The target is an ArpU family transcriptional regulator.

Target sequence: MSAQVQEQLSFLQPVNETEVRKAVVKELKEYKTLRVALQNRQELREKGIGQLFPRLQPTETINELKANQIDRALQYSLDEIERRIVEEKYLSTSRVKDINVYLDLGLTKDQYYTKKKDAIRQIATALGMI

Starting antibody, heavy and light variable domains, each numbered sequentially from its own first residue: VH: QVQLQESGPGLVAPSQSLSITCTVSGFSLTDYDVNWVRQPPGKGLEWLGMILLTGKKKYNSALKSRLSISKDNSKSQVFLKMNSLHTDDTARYYCARTMSRRFDYWGQGTTVTVSS VL: DIVLTQSPASLSASVGETVTITCRASGNIGYYLAWYQQKQGKSPQLLVYYASKLADGVPSRFSGSGSGTQYSLKINSLQPDDFGSYYCQHTNKGYTFGGGTKLEIK

A model of the two together, with the target as the first chain:
């Protein structure tokens, strides 16, 4: 395959794998906090309470949109094993090594990294990053 | 339409083995995990174990030595075997599908009575 | 191993009332908590997952909340069909159920 054809295929799927992973992982880390914030706000709405703590930044609507979009990406853009990998690796309550994740799931190393890469790409696509 | 259905022996003698089959339809066992849960009469739910879409098995640590879970993907069947039965093992046995760390579909359950 | 403690163990309430059931985890399980409803003689049915997300087809009068170690299921304006048993379940590193809460008509 010529270098010119490889560049066109790369342009049609313009993926810097490292940059995509870094961007998605950053959003997943923020999502954990945003999910807590969304739950707290829903509680206040249900109880008819305006706010309990001072608002230092007016970012509530954007944060709700981000959390909801990430929720949909996790729920609807991934297959079951892809979702399990993302949740165990990036959304767990403690740091987890890759080897512990794929042994826990019964995957080979190659299967795990292939599925993890696919999951990251699916999330990036669903969020409009690529 | 997703369905799970348990089929078991009904009555089993103590010290014998229990075998229950969960037959699934509307999804592939290569795409979802299946769990086993039991409920003794008048009591709560107890998770027994699971078989992952990958074929990996996980068991409740308290029951691990007596449990064996397997599946046949081509027949859409999951199997639970429990050895060395006690009367305490009398319960309704369910299979349930996992979706994203939750049991979204359950079978109707099958009652197993362990009695002389 | 994570232990889930549900309270109350049983509860009597009238149609139209609002009730709250709680679930306490012995360790941090984040948002990996689900709630199930089990009507007499029936299989459990998923109500809530990820602590606060309603399963498809579940009425909005049900709501889940909480994170970390403390969780609640709230049922607004109880209907006759809501009476039965309710179970929380952690789904973090395993699958453990709480002891259950029986909701009976007063």
């Amino acid at each position: 395959m010529s270098a010119q054809v490889q560049e066109q295929l790369s342009f049609l799927q313009p993926v810097n794998e490292t940059e995509v992973r870094k961007a998605v992982v950053k959003e997943l880390k923020e999502y954990k906090t945003l999910r807590v914030a969304l739950q707290n706000r829903q509680e206040l709405r249900e109880k008819g309470i305006g706010q309990l703590f001072p608002r230092l930044q007016p970012t509530e609507t954007i944060n709700e949109l981000k959390a909801n979009q990430i929720d949909r990406a996790l729920q609807y853009s991934l297959d079951e094993i892809e979702r399990r990998i993302v949740e165990e690796k990036y959304l767990s309550t403690s740091r987890v090594k890759d080897i512990n994740v794929y042994l826990d799931l019964g995957l080979t190393k190659d299967q795990y990294y292939t599925k993890k890469k696919d999951a990251i790409r699916q999330i990036a696509t669903a969020l409009g990053m690529i | 339409q997703v369905q799970l259905q348990e089929s078991g022996p009904g009555l089993v003698a103590p010290s014998q083995s229990l075998s229950i089959t969960c037959t699934v339809s509307g999804f592939s066992l290569t795409d979802y995990d299946v769990n086993w849960v039991r409920q003794p009469p008048g009591k709560g739910l107890e998770w027994l174990g699971m078989i992952l879409l990958t074929g990996k098995k996980k068991y409740n640590s308290a029951l691990k030595s007596r449990l064996s879970i397997s599946k046949d993907n081509s027949k859409s069947q999951v199997f639970l075997k429990m050895n060395s039965l006690h009367t305490d093992d009398t319960a309704r046995y369910y299979c349930a599908r996992t979706m994203s760390r939750r049991f979204d579909y359950w079978g109707q359950g099958t009652t197993v009575t362990v009695s002389s | 191993d994570i232990v889930l403690t549900q309270s109350p163990a049983s509860l009597s309430a009238s149609v139209g009332e609002t009730v709250t059931i709680t679930c306490r985890a012995s360790g941090n399980i984040g948002y990996y908590l689900a709630w199930y409803q089990q009507k007499q003689g029936k299989s459990p049915q998923l109500l809530v997952y990820y602590a606060s997300k309603l399963a498809d087809g579940v009425p909005s009068r049900f709501s889940g909340s909480g994170s970390g170690t403390q969780y609640s299921l709230k049922i607004n304006s109880l209907q006759p069909d809501d009476f039965g048993s309710y179970y929380c379940q952690h789904t973090n590193k395993g699958y453990t159920f709480g002891g259950g809460t029986k909701l009976e008509i007063k």

Every structure and binding effect described here was computed by a model, not measured in an experiment.

## Candidate 1: heavy-chain S100P

The first swap replaced heavy-chain S100 with proline in CDR-H3. The serine's backbone hydrogen-bonded to target E80, and its side chain hydrogen-bonded to target R83.

Predicted affinity fell, so the starting design stayed the baseline. P100 rested against target E80 and R84, but both of the serine's hydrogen bonds were gone. Light-chain Y50 also lost its backbone hydrogen bond to target R35. The likely reason is that proline's nonpolar side chain could not replace the serine's polar contact with R83.

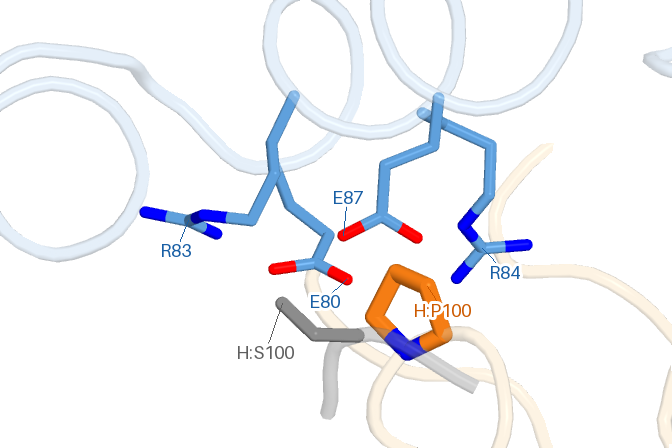
Heavy-chain S100P, old side chain gray and new one orange, with target residues E80, R83, R84 and E87 in blue. Dashes in these pictures mark polar contacts in a single prediction; the text follows the consensus of the predictions, so the two can differ.

## Candidate 2: light-chain G30D and Y50P

Two light-chain swaps were made together: G30D in CDR-L1 and Y50P in CDR-L2. G30 only grazed target T93. Y50 did more: its backbone hydrogen-bonded to target R35, while its side chain hydrogen-bonded to target E87 and lay against it.

The pair was predicted to destabilize the complex by a large margin, and the baseline was unchanged. D30 now rested against T93, but P50 kept only a marginal contact with target Q39. Proline has neither a hydroxyl nor an aromatic ring, so losing the tyrosine's contacts probably contributed, although the pairing leaves the share of each swap unknown.

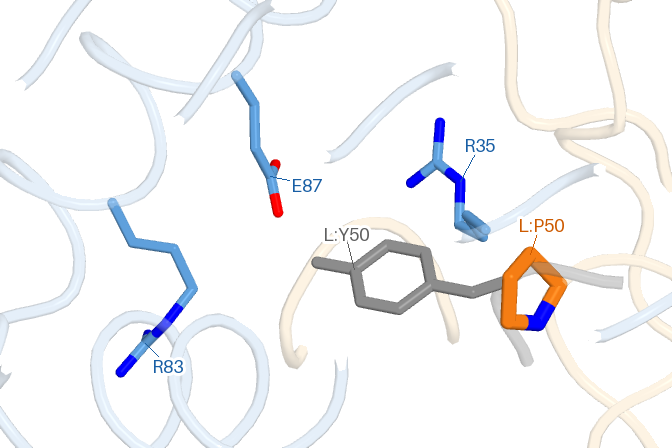
Light-chain Y50P, with target residues R35, R83 and E87.

## Candidate 3: heavy-chain T98N

Heavy-chain T98 sits in CDR-H3, where it made only marginal contact with target E80 and R84. This swap put asparagine there.

The calculation saw almost no difference, and the baseline stayed put. N98 was as peripheral as the threonine had been. Nearby, the side chain of heavy-chain S100 gained a hydrogen bond to E80, while heavy-chain K56 lost its packing against target L105. Small changes in both directions fit a neutral result.

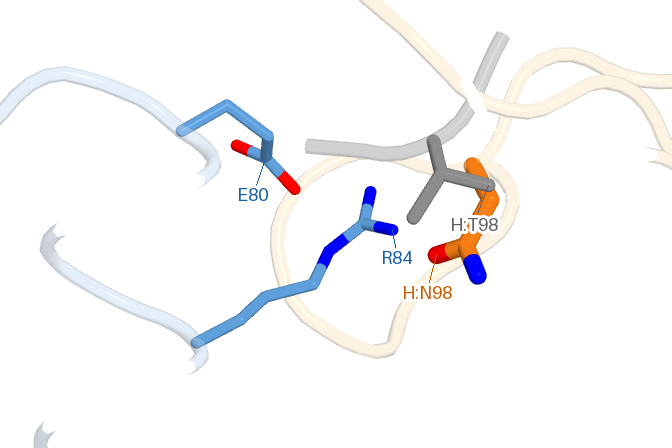
Heavy-chain T98N, with target residues E80 and R84.

## Candidate 4: heavy-chain T98Q

The same threonine, still in the baseline, was next swapped for glutamine, which is polar like asparagine but one carbon longer.

This swap was predicted to boost binding, and the design carrying Q98 became the new baseline. Q98 itself still only skirted E80 and R84. Around it, heavy-chain Y32 settled against E80, and the side chain of S100 traded its hydrogen bond to R83 for one to E87. Light-chain Y50 lost its packing against E87. The contacts do not clearly explain the gain; the extra length may have helped indirectly.

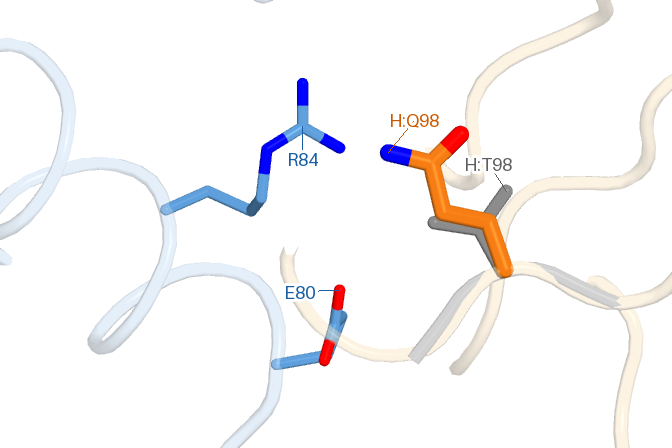
Heavy-chain T98Q, with target residues E80 and R84.

## Candidate 5: heavy-chain D31T and S100Y

This candidate joined D31T in CDR-H1 to S100Y in CDR-H3. D31 lay at the margin near target E80. In the baseline, S100 hydrogen-bonded to E80 through its backbone and to E87 through its side chain.

The calculation strongly disfavored the pair, and the baseline held. Y100 actually kept both hydrogen bonds and added packing against R83 and E87. Elsewhere, however, heavy-chain Y32 lost E80, and light-chain Y31 and Y50 both lost contacts with R35. Perhaps the much larger tyrosine disturbed its surroundings, but D31T changed too, so the cause cannot be pinned down.

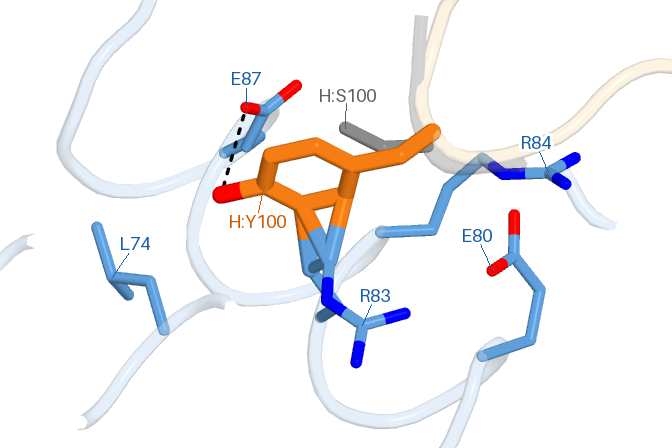
Heavy-chain S100Y, with target residues L74, E80, R83, R84 and E87.

## Candidate 6: light-chain K53L

Light-chain K53, in CDR-L2, formed a salt bridge with target D71. The swap to leucine removed its positive charge.

Predicted affinity barely moved, and the baseline was kept. L53 lay against target R35, while light-chain Y32 and Y50 picked up contacts with E87. These gains may have offset the lost salt bridge.

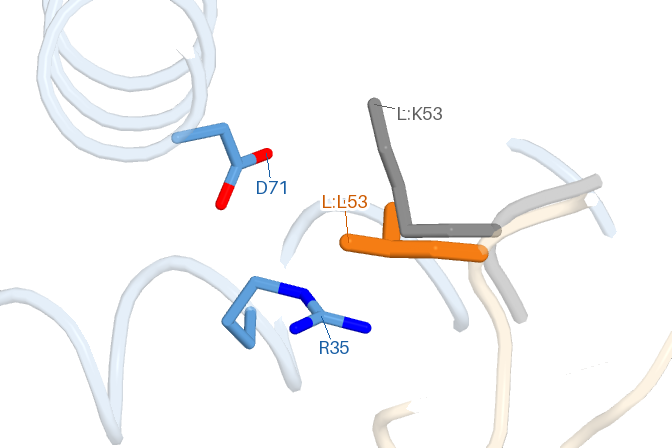
Light-chain K53L, with target residues R35 and D71.

## Candidate 7: heavy-chain R102H

Heavy-chain R102, in CDR-H3, had only a slight contact with target Q75. Histidine took its place.

Binding was predicted to be essentially unchanged, so the baseline remained. H102 made no lasting contact with the target. Since the arginine had contributed so little contact, there was probably little to lose.

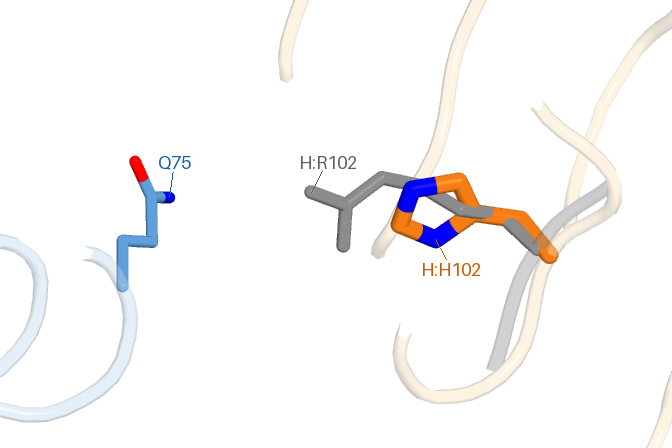
Heavy-chain R102H, with target residue Q75.

## Candidate 8: light-chain N28S

In CDR-L1, light-chain N28 sat at the fringe of the interface near target T93. The swap introduced serine, which is smaller but still polar.

The model again found no meaningful change, and the baseline stood. S28 no longer reached the target steadily, which suggests that the asparagine's slight contact counted for little.

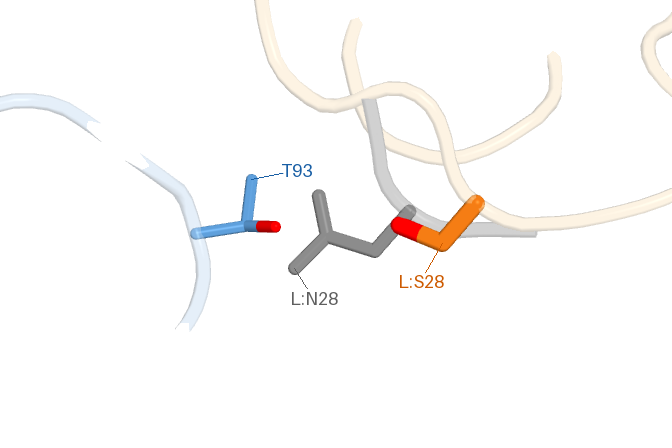
Light-chain N28S, with target residue T93.

## Candidate 9: heavy-chain M99F

Heavy-chain M99, next to Q98 in CDR-H3, touched target Q75, E80 and R83 only lightly. Phenylalanine replaced it.

The calculation favored this swap, and the design with both Q98 and F99 became the baseline. F99 packed against R83. An aromatic ring can sit favorably beside a positively charged arginine, which is a plausible source of the predicted gain.

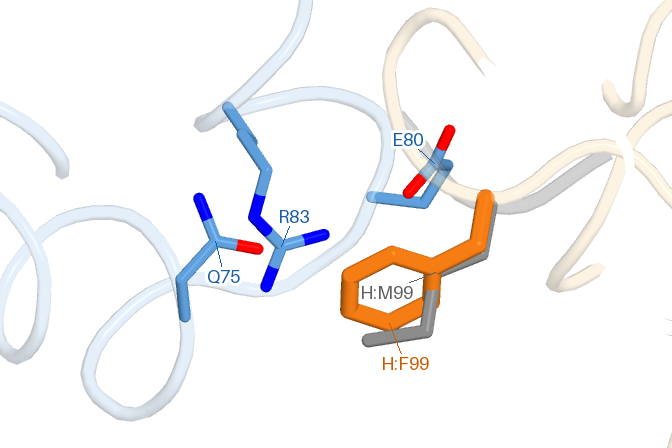
Heavy-chain M99F, with target residues Q75, E80 and R83.

## Candidate 10: light-chain Y32P

Light-chain Y32, in CDR-L1, rested against target L91 and S92, and its side chain hydrogen-bonded to the backbone of both. The swap put proline there.

Predicted affinity stayed about level, and the baseline did not change. That is surprising, because P32 made no steady contact with the target and light-chain N92 also lost its hydrogen bond to T93. The contacts do not explain why the loss cost so little.

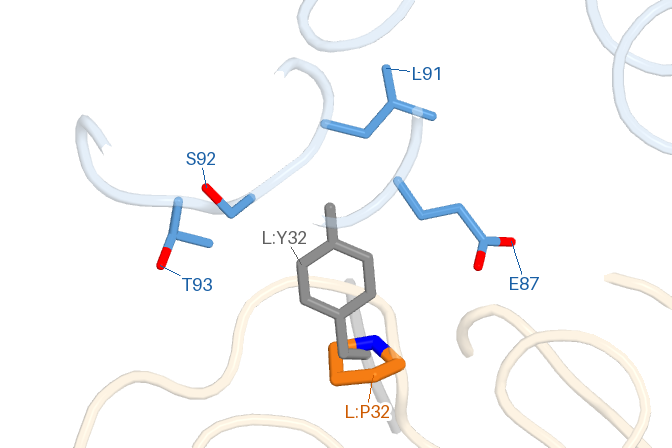
Light-chain Y32P, with target residues E87, L91, S92 and T93.

## Candidate 11: light-chain I29N

Light-chain I29, also in CDR-L1, made a marginal contact with target T93. Asparagine exchanged its greasy side chain for a polar one.

The predicted effect was negligible, and the baseline carried on. N29 stayed just as marginal. Light-chain Y31 gained packing against target K32, while heavy-chain K58 packed against D104 but also came near the like charge of R84. At such a peripheral position, polarity probably matters little.

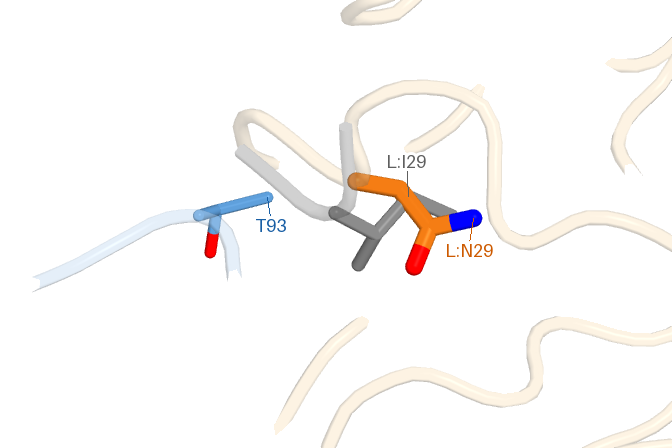
Light-chain I29N, with target residue T93.

## Candidate 12: heavy-chain T54I

Heavy-chain T54, in CDR-H2, used its side chain to hydrogen-bond to the backbone of target L105 and also lay against G106 and L107. Isoleucine is similar in shape but lacks the hydroxyl.

The swap was predicted to diminish binding, leaving the baseline as it was. I54 still packed against G106 and L107, but the hydrogen bond to L105 disappeared. Heavy-chain K58 gained contacts with D104, evidently without making up the difference. Loss of the hydroxyl is the likeliest reason.

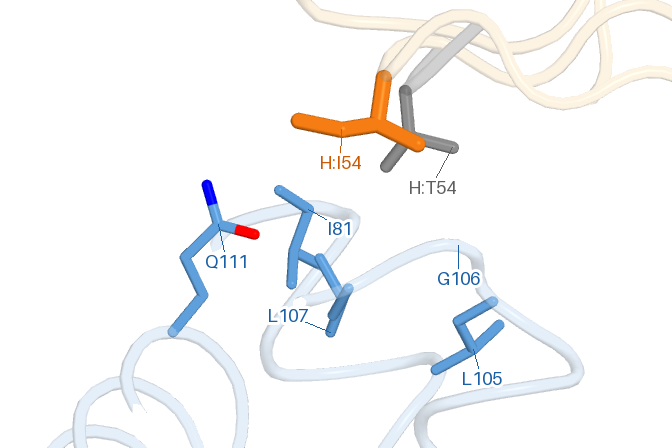
Heavy-chain T54I, with target residues I81, L105, G106, L107 and Q111.

## Candidate 13: heavy-chain Q98A

This swap returned to heavy-chain position 98, where the baseline's glutamine skirted target E80 and R84. Alanine is short and nonpolar.

A predicted loss followed, and Q98 stayed in the baseline. A98 kept only a faint contact with E80. Heavy-chain Y32 lost its packing against E80, and T54 lost G106. Alongside the earlier swaps here, this suggests that a longer polar side chain suits the position, perhaps by supporting its neighbors.

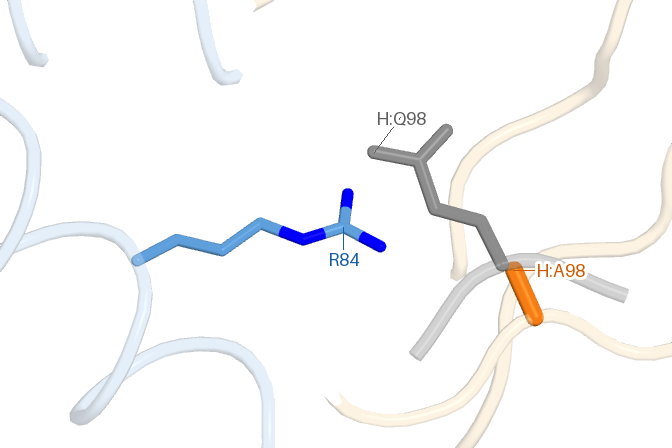
Heavy-chain Q98A, with target residue R84.

## Candidate 14: light-chain Y31F and N92E

Two light-chain swaps arrived together: Y31F in CDR-L1 and N92E in CDR-L3. Light-chain Y31 packed against target R35 and V36, and its side chain hydrogen-bonded to the backbone of V36. N92 hydrogen-bonded to target T93.

Together they were predicted to stabilize the complex, and both entered the baseline. F31 moved to target Y31 and K32. E92 lay against S92 and T93 and hydrogen-bonded to T93's backbone as well as its side chain. Glutamate's added contacts may account for part of the gain, but neither swap was tested alone.

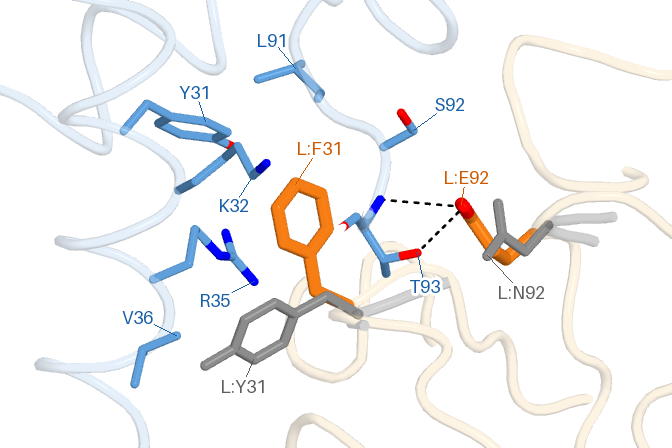
Light-chain Y31F and N92E, with target residues Y31, K32, R35, V36, L91, S92 and T93.

## Candidate 15: heavy-chain L53I and light-chain Y50W

Here heavy-chain L53I in CDR-H2 was combined with light-chain Y50W in CDR-L2. L53 packed against target E80 and I81. Y50 hydrogen-bonded to R35 through its backbone and to E87 through its side chain.

The pair came out nearly even with the baseline, which was retained. I53 kept both of the leucine's contacts. W50 kept the backbone bond and packed against R35, but lost the hydrogen bond to E87. Tryptophan's large aromatic surface may have compensated for that loss.

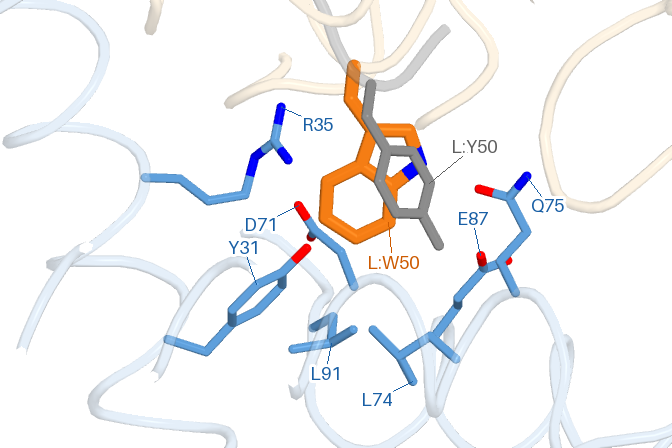
Light-chain Y50W, with target residues Y31, R35, D71, L74, Q75, E87 and L91.

## Candidate 16: heavy-chain T54F and R102K

The last candidate paired T54F in CDR-H2 with R102K in CDR-H3. T54 still held the backbone of target L105 and packed against G106 and L107. R102 now hydrogen-bonded to Q75.

Predicted affinity dropped, and the baseline stood. K102 preserved the bond to Q75. F54 packed against L107 and Q111 but lost the hydrogen bond to L105. As with isoleucine, the missing hydroxyl is a reasonable explanation, though the swaps were not separated.

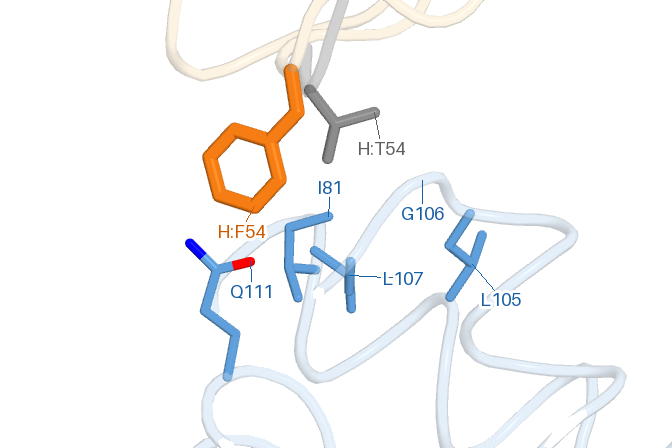
Heavy-chain T54F, with target residues I81, L105, G106, L107 and Q111.

## The final design

The overall best was the baseline left by candidate 14, carrying heavy-chain T98Q and M99F and light-chain Y31F and N92E. Its predicted affinity was far better than that of the starting design.

Final antibody, heavy and light variable domains: VH: QVQLQESGPGLVAPSQSLSITCTVSGFSLTDYDVNWVRQPPGKGLEWLGMILLTGKKKYNSALKSRLSISKDNSKSQVFLKMNSLHTDDTARYYCARQFSRRFDYWGQGTTVTVSS VL: DIVLTQSPASLSASVGETVTITCRASGNIGFYLAWYQQKQGKSPQLLVYYASKLADGVPSRFSGSGSGTQYSLKINSLQPDDFGSYYCQHTEKGYTFGGGTKLEIK

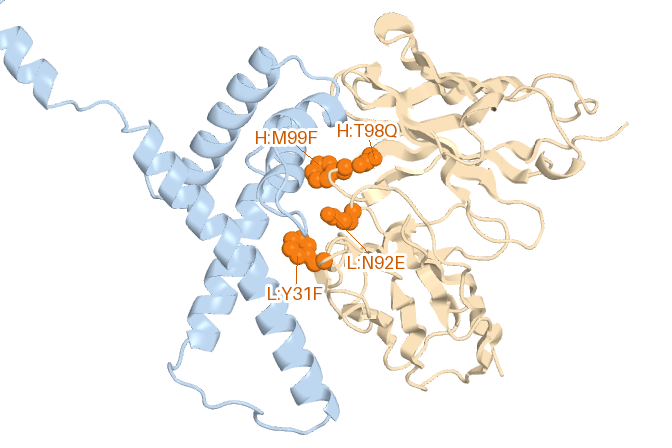
The whole final complex, with the target pale blue, the binder pale orange and the side chains that differ from the start shown as orange spheres.

## What this target wants from a binder

The predictions favored a heavy chain that matches the target's charged helices. In the final model, heavy-chain D33 paired with target R84, R101 with E87, and K58 with D104. None of these three was varied, so keeping them is sensible but untested.

At heavy-chain 54, the predictions favored threonine, whose hydroxyl reached the backbone of L105; greasy replacements are best avoided. At 98, a long polar glutamine did better than threonine or alanine. At 99, an aromatic side chain beside R83 did better than methionine. At 100, small, polar serine was favored: proline did worse, as did tyrosine, though the latter was tested only with another swap.

On the light chain, phenylalanine at 31 and glutamate at 92 were favored as a pair. An aromatic residue looks suitable at 50, where proline belonged to a heavily disfavored pair. Single swaps at 28, 29, 32 and 53 changed little, so those positions appear to offer freedom rather than affinity.